Client: The target is the L-lactate utilization operon repressor from Succinivibrionaceae, possibly just one domain of it.

Target sequence: MQEKAPLSEITASKLISYIVDNGFEQGQKLPNEKILCDILGVGRSTMREAVRMLCSRNILTVKHGSGIYIADNTGISDDPFGFIFVKDKLKLVEDLVEFRLMIEPRVAALAASRAKNKDIMELERLAQICEDTILANENHNKADSDFHNKLCKLSGNIILPKLEPMIIKSISVFIDLSNADYTQETIESHRAIVAAIKNKDAIAASDAMIFHLMNNRNFILKRLTSLSEQPQMPSDVNI

Starting minibinder: MSPAGEAAREARRLYLMGRKIYFNNQIVKYRLQLSLLLDAGGDSRDWHAEVAYLKRQIAKYERLFKEVSAIFFKEFL

A model of the two together, with the target as the first chain:
């Protein structure tokens, strides 16, 4: 007959409300457990269980010896959807890029219409970091993800910044995009996207993103098919 | 620019983007076919001929895609 939630579930809900009402953001440290117990009027065992529940939901993170923090999305799993179990890897990667083509041009168009100058300056900075990383012949996967994640934020849609990193991460499971022969095209595409957004040109932003994603699509497919064609290595190599 | 000039420019944009999409789709199609053929394996004359054909188609559409992309980028981006 009883419909009441366990005390730990009630406490977890109260802790979420406290976090939201007090304006805590991702990566910020909460008051220690003792203080939280006082604030919510619960014992330590109940608070520990509530914290564990929120950790399992990726809302909180406990850092040993440091405290309780609001979770950060940078800890997204290396294979968020379990795609390593999909047998047809080439089809999977193609479908992931197709999904990006369905969404990201519209994201760029929304960003062009909605972004504020300070956010556009940050987008430009992220594009420059990606360019600098490419020219230094370093792994630019994180810089590229940061650029695309910022675009999702500039769209004003609160869901896209949560979903897009998972899709991009899933592609990176199968191919290292940072060591690509098309790096100049990536630089040019990022510049064109930023320029369109600075000009509030939603059509150009969408077109530039389509341009970017098609170049990426072609590179990924070329790289994956080239790997399957690698010749047998010679038995020795002179000096 | 006049309304007629704007309509002509928009029609050209849509035409070039449509061709870019078509060429990209052809590259994808032939690369997927090549991947399947290589995974199946083979060493017959017919197998080698089909591999060569698919590679020629990929090279053809990669050139066309690159050409239309350069035109589009220059004119619209």
């Amino acid at each position: 007959m009883q419909e009441k939630a366990p005390l730990s579930e009630i406490t977890a809900s109260k802790l979420i409300s406290y976090i939201v009402d007090n304006g805590f953001e991702q990566g910020q440290k909460l008051p220690n457990e003792k203080i939280l117990c006082d604030i919510l009027g619960v014992g330590r065992s109940t608070m520990r269980e509530a914290v564990r529940m929120l950790c399992s939901r990726n809302i909180l993170t406990v850092k040993h010896g440091s405290g309780i923090y609001i979770a950060d999305n940078t800890g997204i799993s290396d294979d968020p959807f379990g795609f390593i179990f999909v047998k047809d890897k080439l089809k999977l990667v193609e479908d992931l890029v197709e999904f990006r083509l369905m969404i990201e041009p519209r994201v760029a168009a929304l960003a062009a219409s909605r972004a504020k100058n300070k956010d556009i300056m940050e987008l430009e900075r992220l594009a420059q970091i990606c360019e600098d990383t490419i020219l230094a012949n370093e792994n630019h996967n994180k810089a590229d993800s940061d650029f695309h994640n910022k675009l999702c934020k500039l769209s004003g849609n609160i869901i896209l910044p949560k979903l897009e990193p998972m899709i991009i991460k899933s592609i990176s499971v199968f191919i290292d995009l940072s060591n690509a022969d098309y790096t100049q095209e990536t630089i040019e595409s990022h510049r064109a996207i930023v320029a369109a957004i600075k000009n509030k040109d939603a059509i150009a932003a969408s077109d530039a993103m389509i341009f970017h994603l098609m170049n990426n699509r072609n590179f990924i497919l070329k790289r994956l098919t080239s790997l399957s064609e690698q010749p047998q290595m010679p038995s020795d190599v002179n000096i | 620019m006049s309304p007629a000039g704007e309509a002509a420019r928009e029609a050209r944009r849509l035409y070039l983007m449509g061709r870019k999409i078509y060429f990209n789709n052809q590259i994808v199609k032939y690369r997927l076919q090549l991947s399947l053929l290589l995974d199946a394996g083979g060493d017959s004359r017919d197998w080698h001929a089909e591999v060569a054909y698919l590679k020629r188609q990929i090279a053809k559409y990669e050139r066309l895609f690159k050409e239309v992309s350069a035109i589009f980028f220059k004119e619209f981006l």

Consultant: All structures and binding outcomes here are computed predictions, not laboratory measurements.

Client: What does R13W do in the first round?

Consultant: Binder R13 rests against target I203 and forms a salt bridge with target D207. The variant comes out far behind the starting design in the prediction. It has no reliable placement on the target, so losing the charge pair is only a plausible cause.

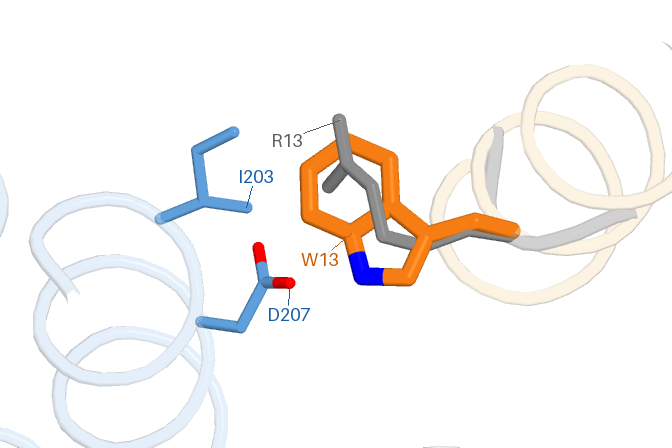
R13W overlaid on the parent's pose near target I203 and D207, with the old side chain gray, the new one orange and target residues blue. Here and below, any dashes link polar atoms that lie close in one sampled model; only those that persist from model to model count as bonds in the text.

Client: And V28Y, also on the binder's first helix?

Consultant: V28 touches target E94, R217 and L221. With tyrosine, the design is expected to be a weaker binder, so the parent stays. Its placement is uncertain, but the ring may be too bulky here.

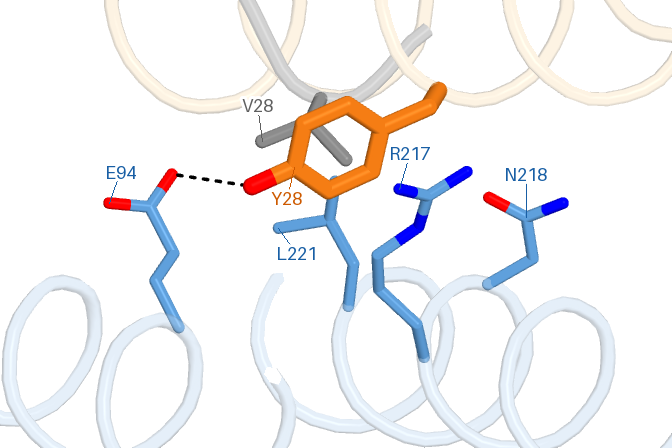
V28Y among target E94, R217, N218 and L221.

Client: What about S35I, further along that helix?

Consultant: S35 only grazes target L90 and T225. The mutation is predicted to stabilize the complex greatly, and this variant becomes the parent. Isoleucine nestles against target L90, L224 and T225, probably covering a largely nonpolar patch that serine leaves exposed. Nearby, binder L34 now meets target T225, and binder L38 and D39 reach target S228, though a few contacts elsewhere drop out.

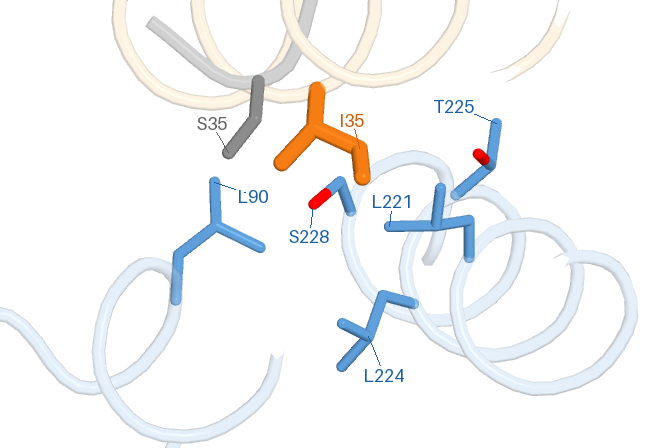
S35I beside target L90, L221, L224, T225 and S228.

Client: How does R13M fare on that parent?

Consultant: The arginine still lies on target I203 and pairs with D207. Methionine is predicted to be very harmful and is not kept. No dependable binding arrangement emerges, but the result suggests that a long, flexible side chain without the charge is not enough.

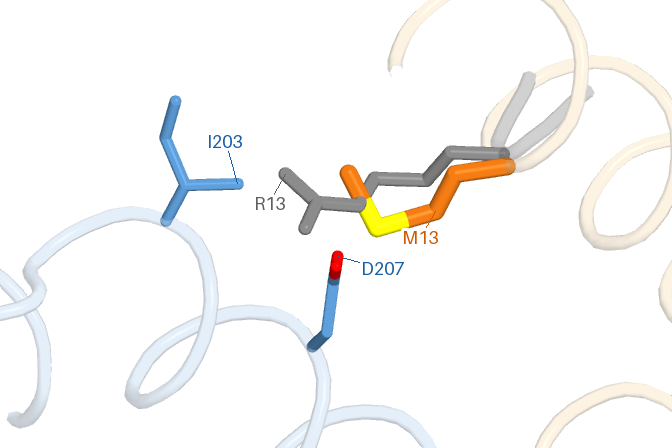
R13M overlaid on the parent's pose, with target I203 and D207.

Client: What happens with V28A?

Consultant: In this parent, valine contacts target R217 and L221. Alanine comes out ahead in the prediction and is carried forward with S35I. It hardly touches the target itself, but binder N24 gains a hydrogen bond to the backbone of target M214, binder N25 gains one to target R217, and binder I27 meets target N218. A small residue may let the helix settle closer, which would also fit the tyrosine result.

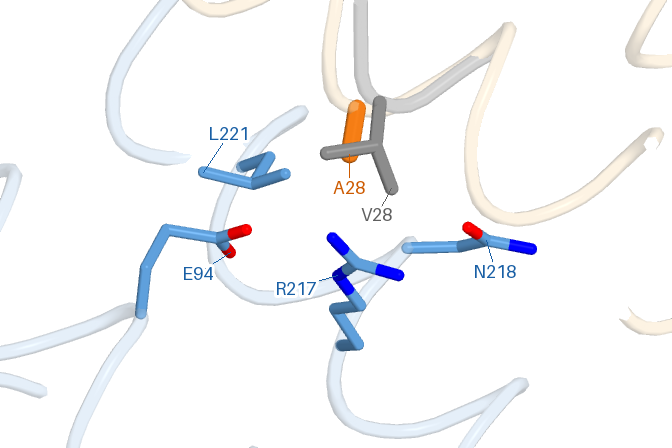
V28A among target E94, R217, N218 and L221.

Client: And I35V?

Consultant: I35 sits against target L90, L224 and T225. Shortening it is predicted to destabilize the complex severely, so isoleucine stays. Valine touches the same residues, so the contacts alone don't explain the drop. Perhaps the shorter side chain fills the space less snugly.

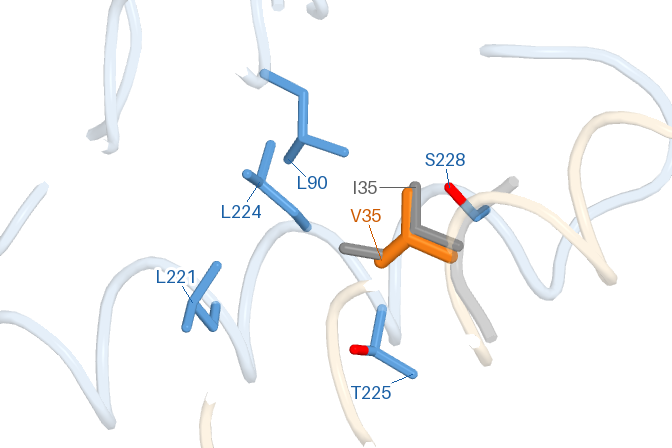
I35V beside target L90, L221, L224, T225 and S228.

Client: What does L77F do at the binder's tail?

Consultant: L77 lies on target A204 and A208. The variant is expected to be a much weaker binder and is set aside. Phenylalanine moves over to target R191 and A192, while distant hydrogen bonds disappear, from binder N24 to the target M214 backbone and from binder R31 to target T225. The ring may not fit the leucine's place, shifting the whole binder.

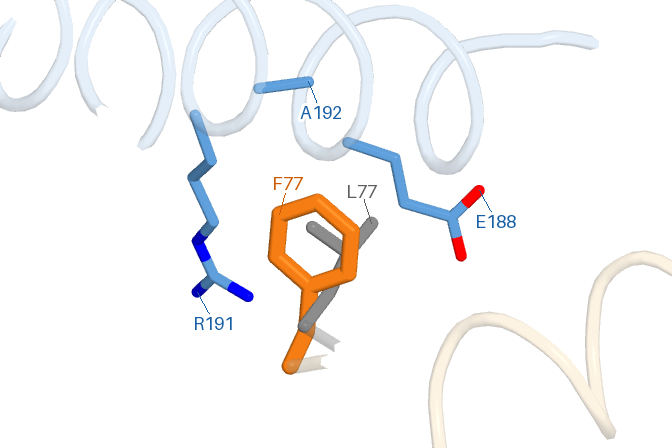
L77F near target E188, R191 and A192, with the parent overlaid on the variant's pose.

Client: How about N24D?

Consultant: N24 leans on target M214 and hydrogen bonds to its backbone, as well as to target R217 and N218. Aspartate falls far behind in the prediction, leaving the parent unchanged. It forms a salt bridge with R217 and keeps the N218 bond, but loses the backbone bond. The likely reason is that asparagine's amide can donate a hydrogen to a backbone carbonyl, whereas a carboxylate cannot.

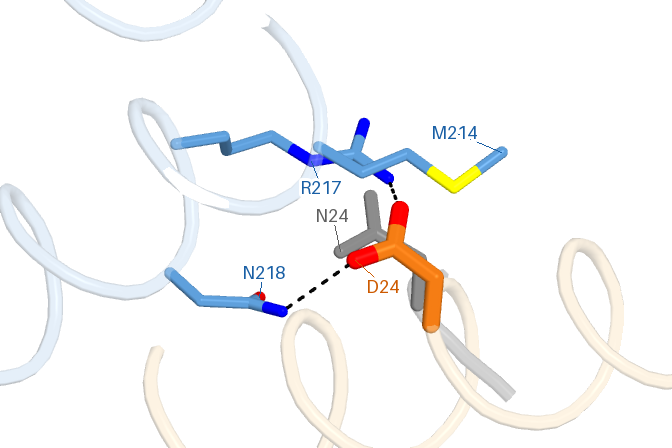
N24D with target M214, R217 and N218.

Client: What comes of L38F?

Consultant: L38 contacts target S228 and E229. The swap is predicted to be harmless but brings no clear gain, so leucine remains. Phenylalanine meets the same residues, suggesting that this edge of the interface has room for a ring but little use for it.

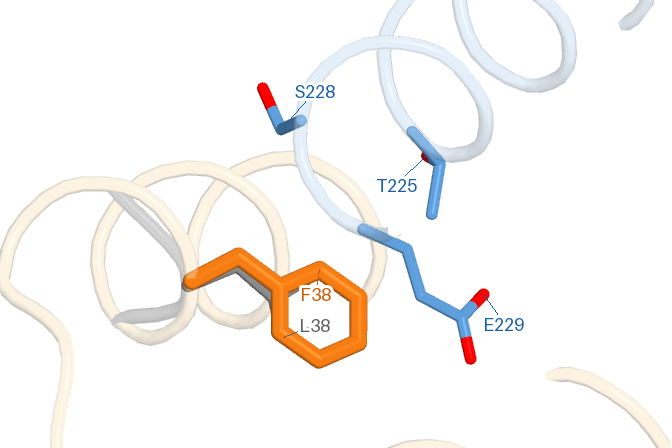
L38F near target T225, S228 and E229.

Client: And R13W, now on the parent carrying V28A/S35I?

Consultant: R13 again starts out against target I203 and paired with D207. Tryptophan is predicted to be very harmful here too and is dropped. It lies on target A204 with no salt bridge, while binder M17 loses target D207 and binder F73 loses target F211. Nonpolar bulk seems a poor substitute for the charge pair.

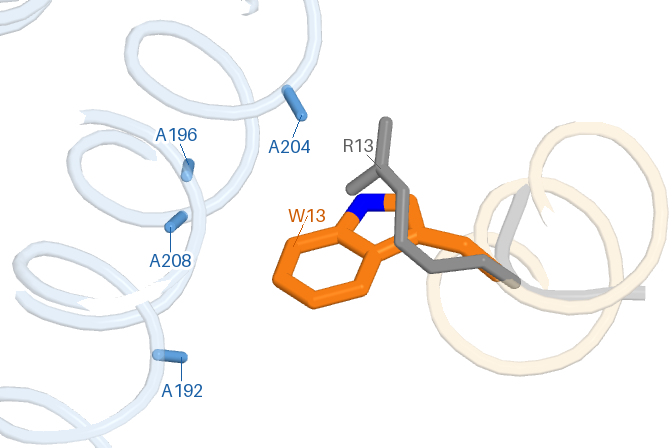
R13W near target A192, A196, A204 and A208, with the parent overlaid on the variant's pose.

Client: Where does I35Q land?

Consultant: It replaces the isoleucine covering target L90, L224 and T225, and comes out behind in the prediction, so the parent stands. Glutamine still touches L90 and hydrogen bonds to target S228 and the T225 backbone, but the L224 contact goes, as does binder R31's bond to T225. Its reach and new bonds may explain why it suffers less than valine, without making up for the lost nonpolar packing.

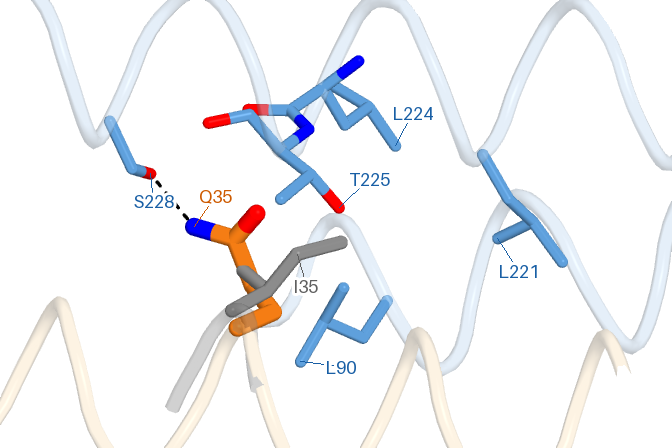
I35Q beside target L90, L221, L224, T225 and S228.

Client: What about R13H?

Consultant: Arginine supplies the contact with target I203 and the salt bridge to D207. Histidine is predicted to destabilize the complex greatly and is not adopted. It hydrogen bonds to D207 but misses I203. Being shorter and mostly uncharged, it probably cannot do either of arginine's jobs fully.

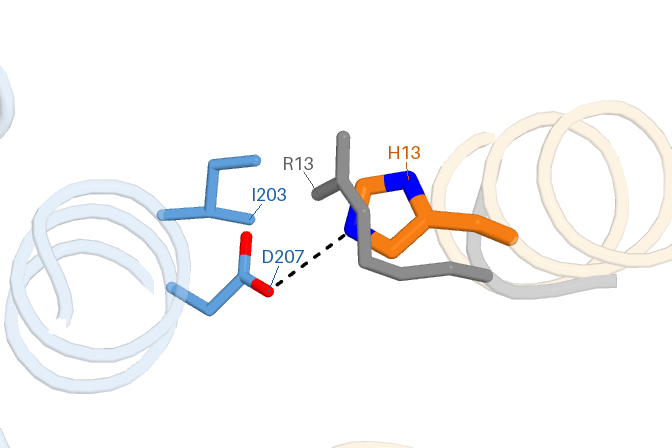
R13H with target I203 and D207.

Client: And I21T?

Consultant: I21 touches target M214. The variant comes out about level in the prediction, and the parent is retained. Threonine also touches M214, so a smaller branched side chain apparently suffices.

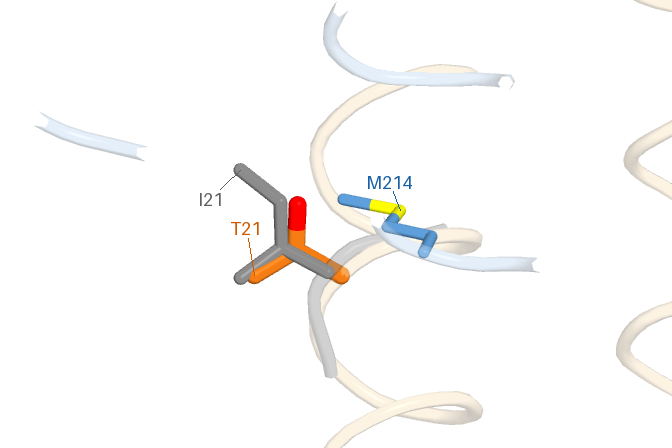
I21T next to target M214.

Client: How does D39P compare?

Consultant: D39, near the end of the binder's first helix, hydrogen bonds to target S228. The proline variant is expected to be a weaker binder, so aspartate stays. Proline only brushes S228 and its side chain cannot form that bond. It may also distort the helix.

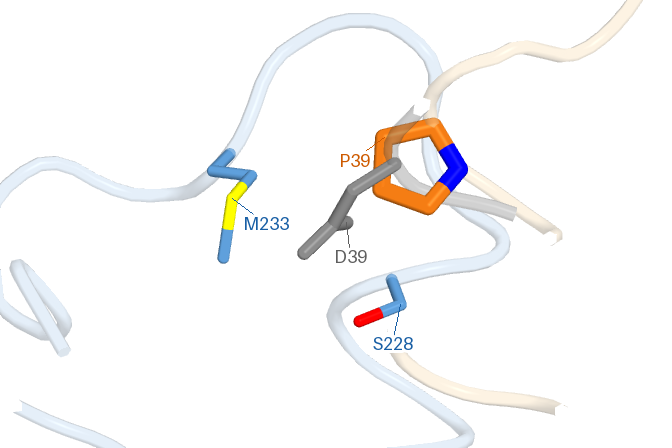
D39P near target S228 and M233.

Client: What does K20A do?

Consultant: In the parent, K20 lies against target M214. Alanine comes out far ahead in the prediction and is kept. It sits on target F211, which binder M17 and F65 now reach too. Binder A28 gains contact with target R217, while binder I21 leaves M214. Removing the long, charged lysine plausibly lets nonpolar side chains close around the F211 ring.

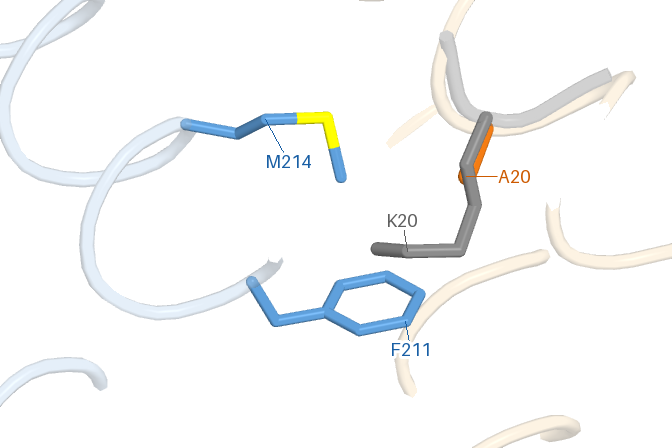
K20A with target F211 and M214.

Client: Which design is best overall?

Consultant: The one carrying K20A/V28A/S35I, which is expected to be a much stronger binder than the start and has a confidently modelled interface.

Final sequence: MSPAGEAAREARRLYLMGRAIYFNNQIAKYRLQLILLLDAGGDSRDWHAEVAYLKRQIAKYERLFKEVSAIFFKEFL

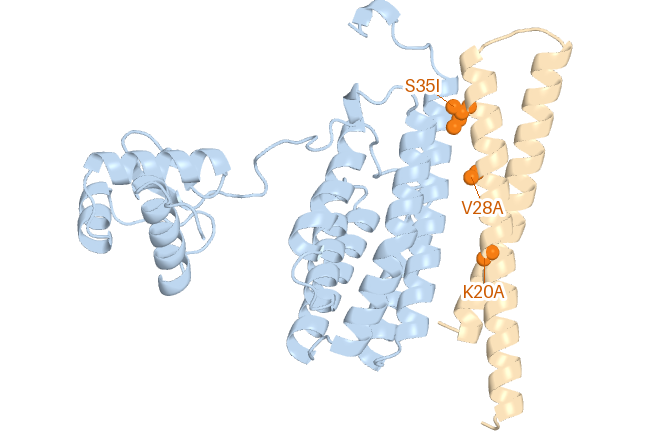
The final complex, with the target pale blue, the binder pale orange and the side chains of K20A/V28A/S35I as orange spheres.

Client: So what does this target want from a binder?

Consultant: The predictions favor a long helix anchored by arginine at 13 for target D207 and I203, asparagine at 24 for target M214, R217 and N218, and isoleucine at 35 for target L90, L224 and T225. Between these anchors they favor alanine at 20 and 28, probably because it allows a close approach. Binder M17, F65, F72 and F73 surround target F211 with nonpolar surface, though no round tests them.

Binder positions 21 and 38 tolerate threonine and phenylalanine, respectively. The predictions argue against removing the charge at 13, putting an acid at 24, using a shorter or polar residue at 35, placing an aromatic ring at 28 or 77, and replacing the hydrogen-bonding aspartate at 39 with proline.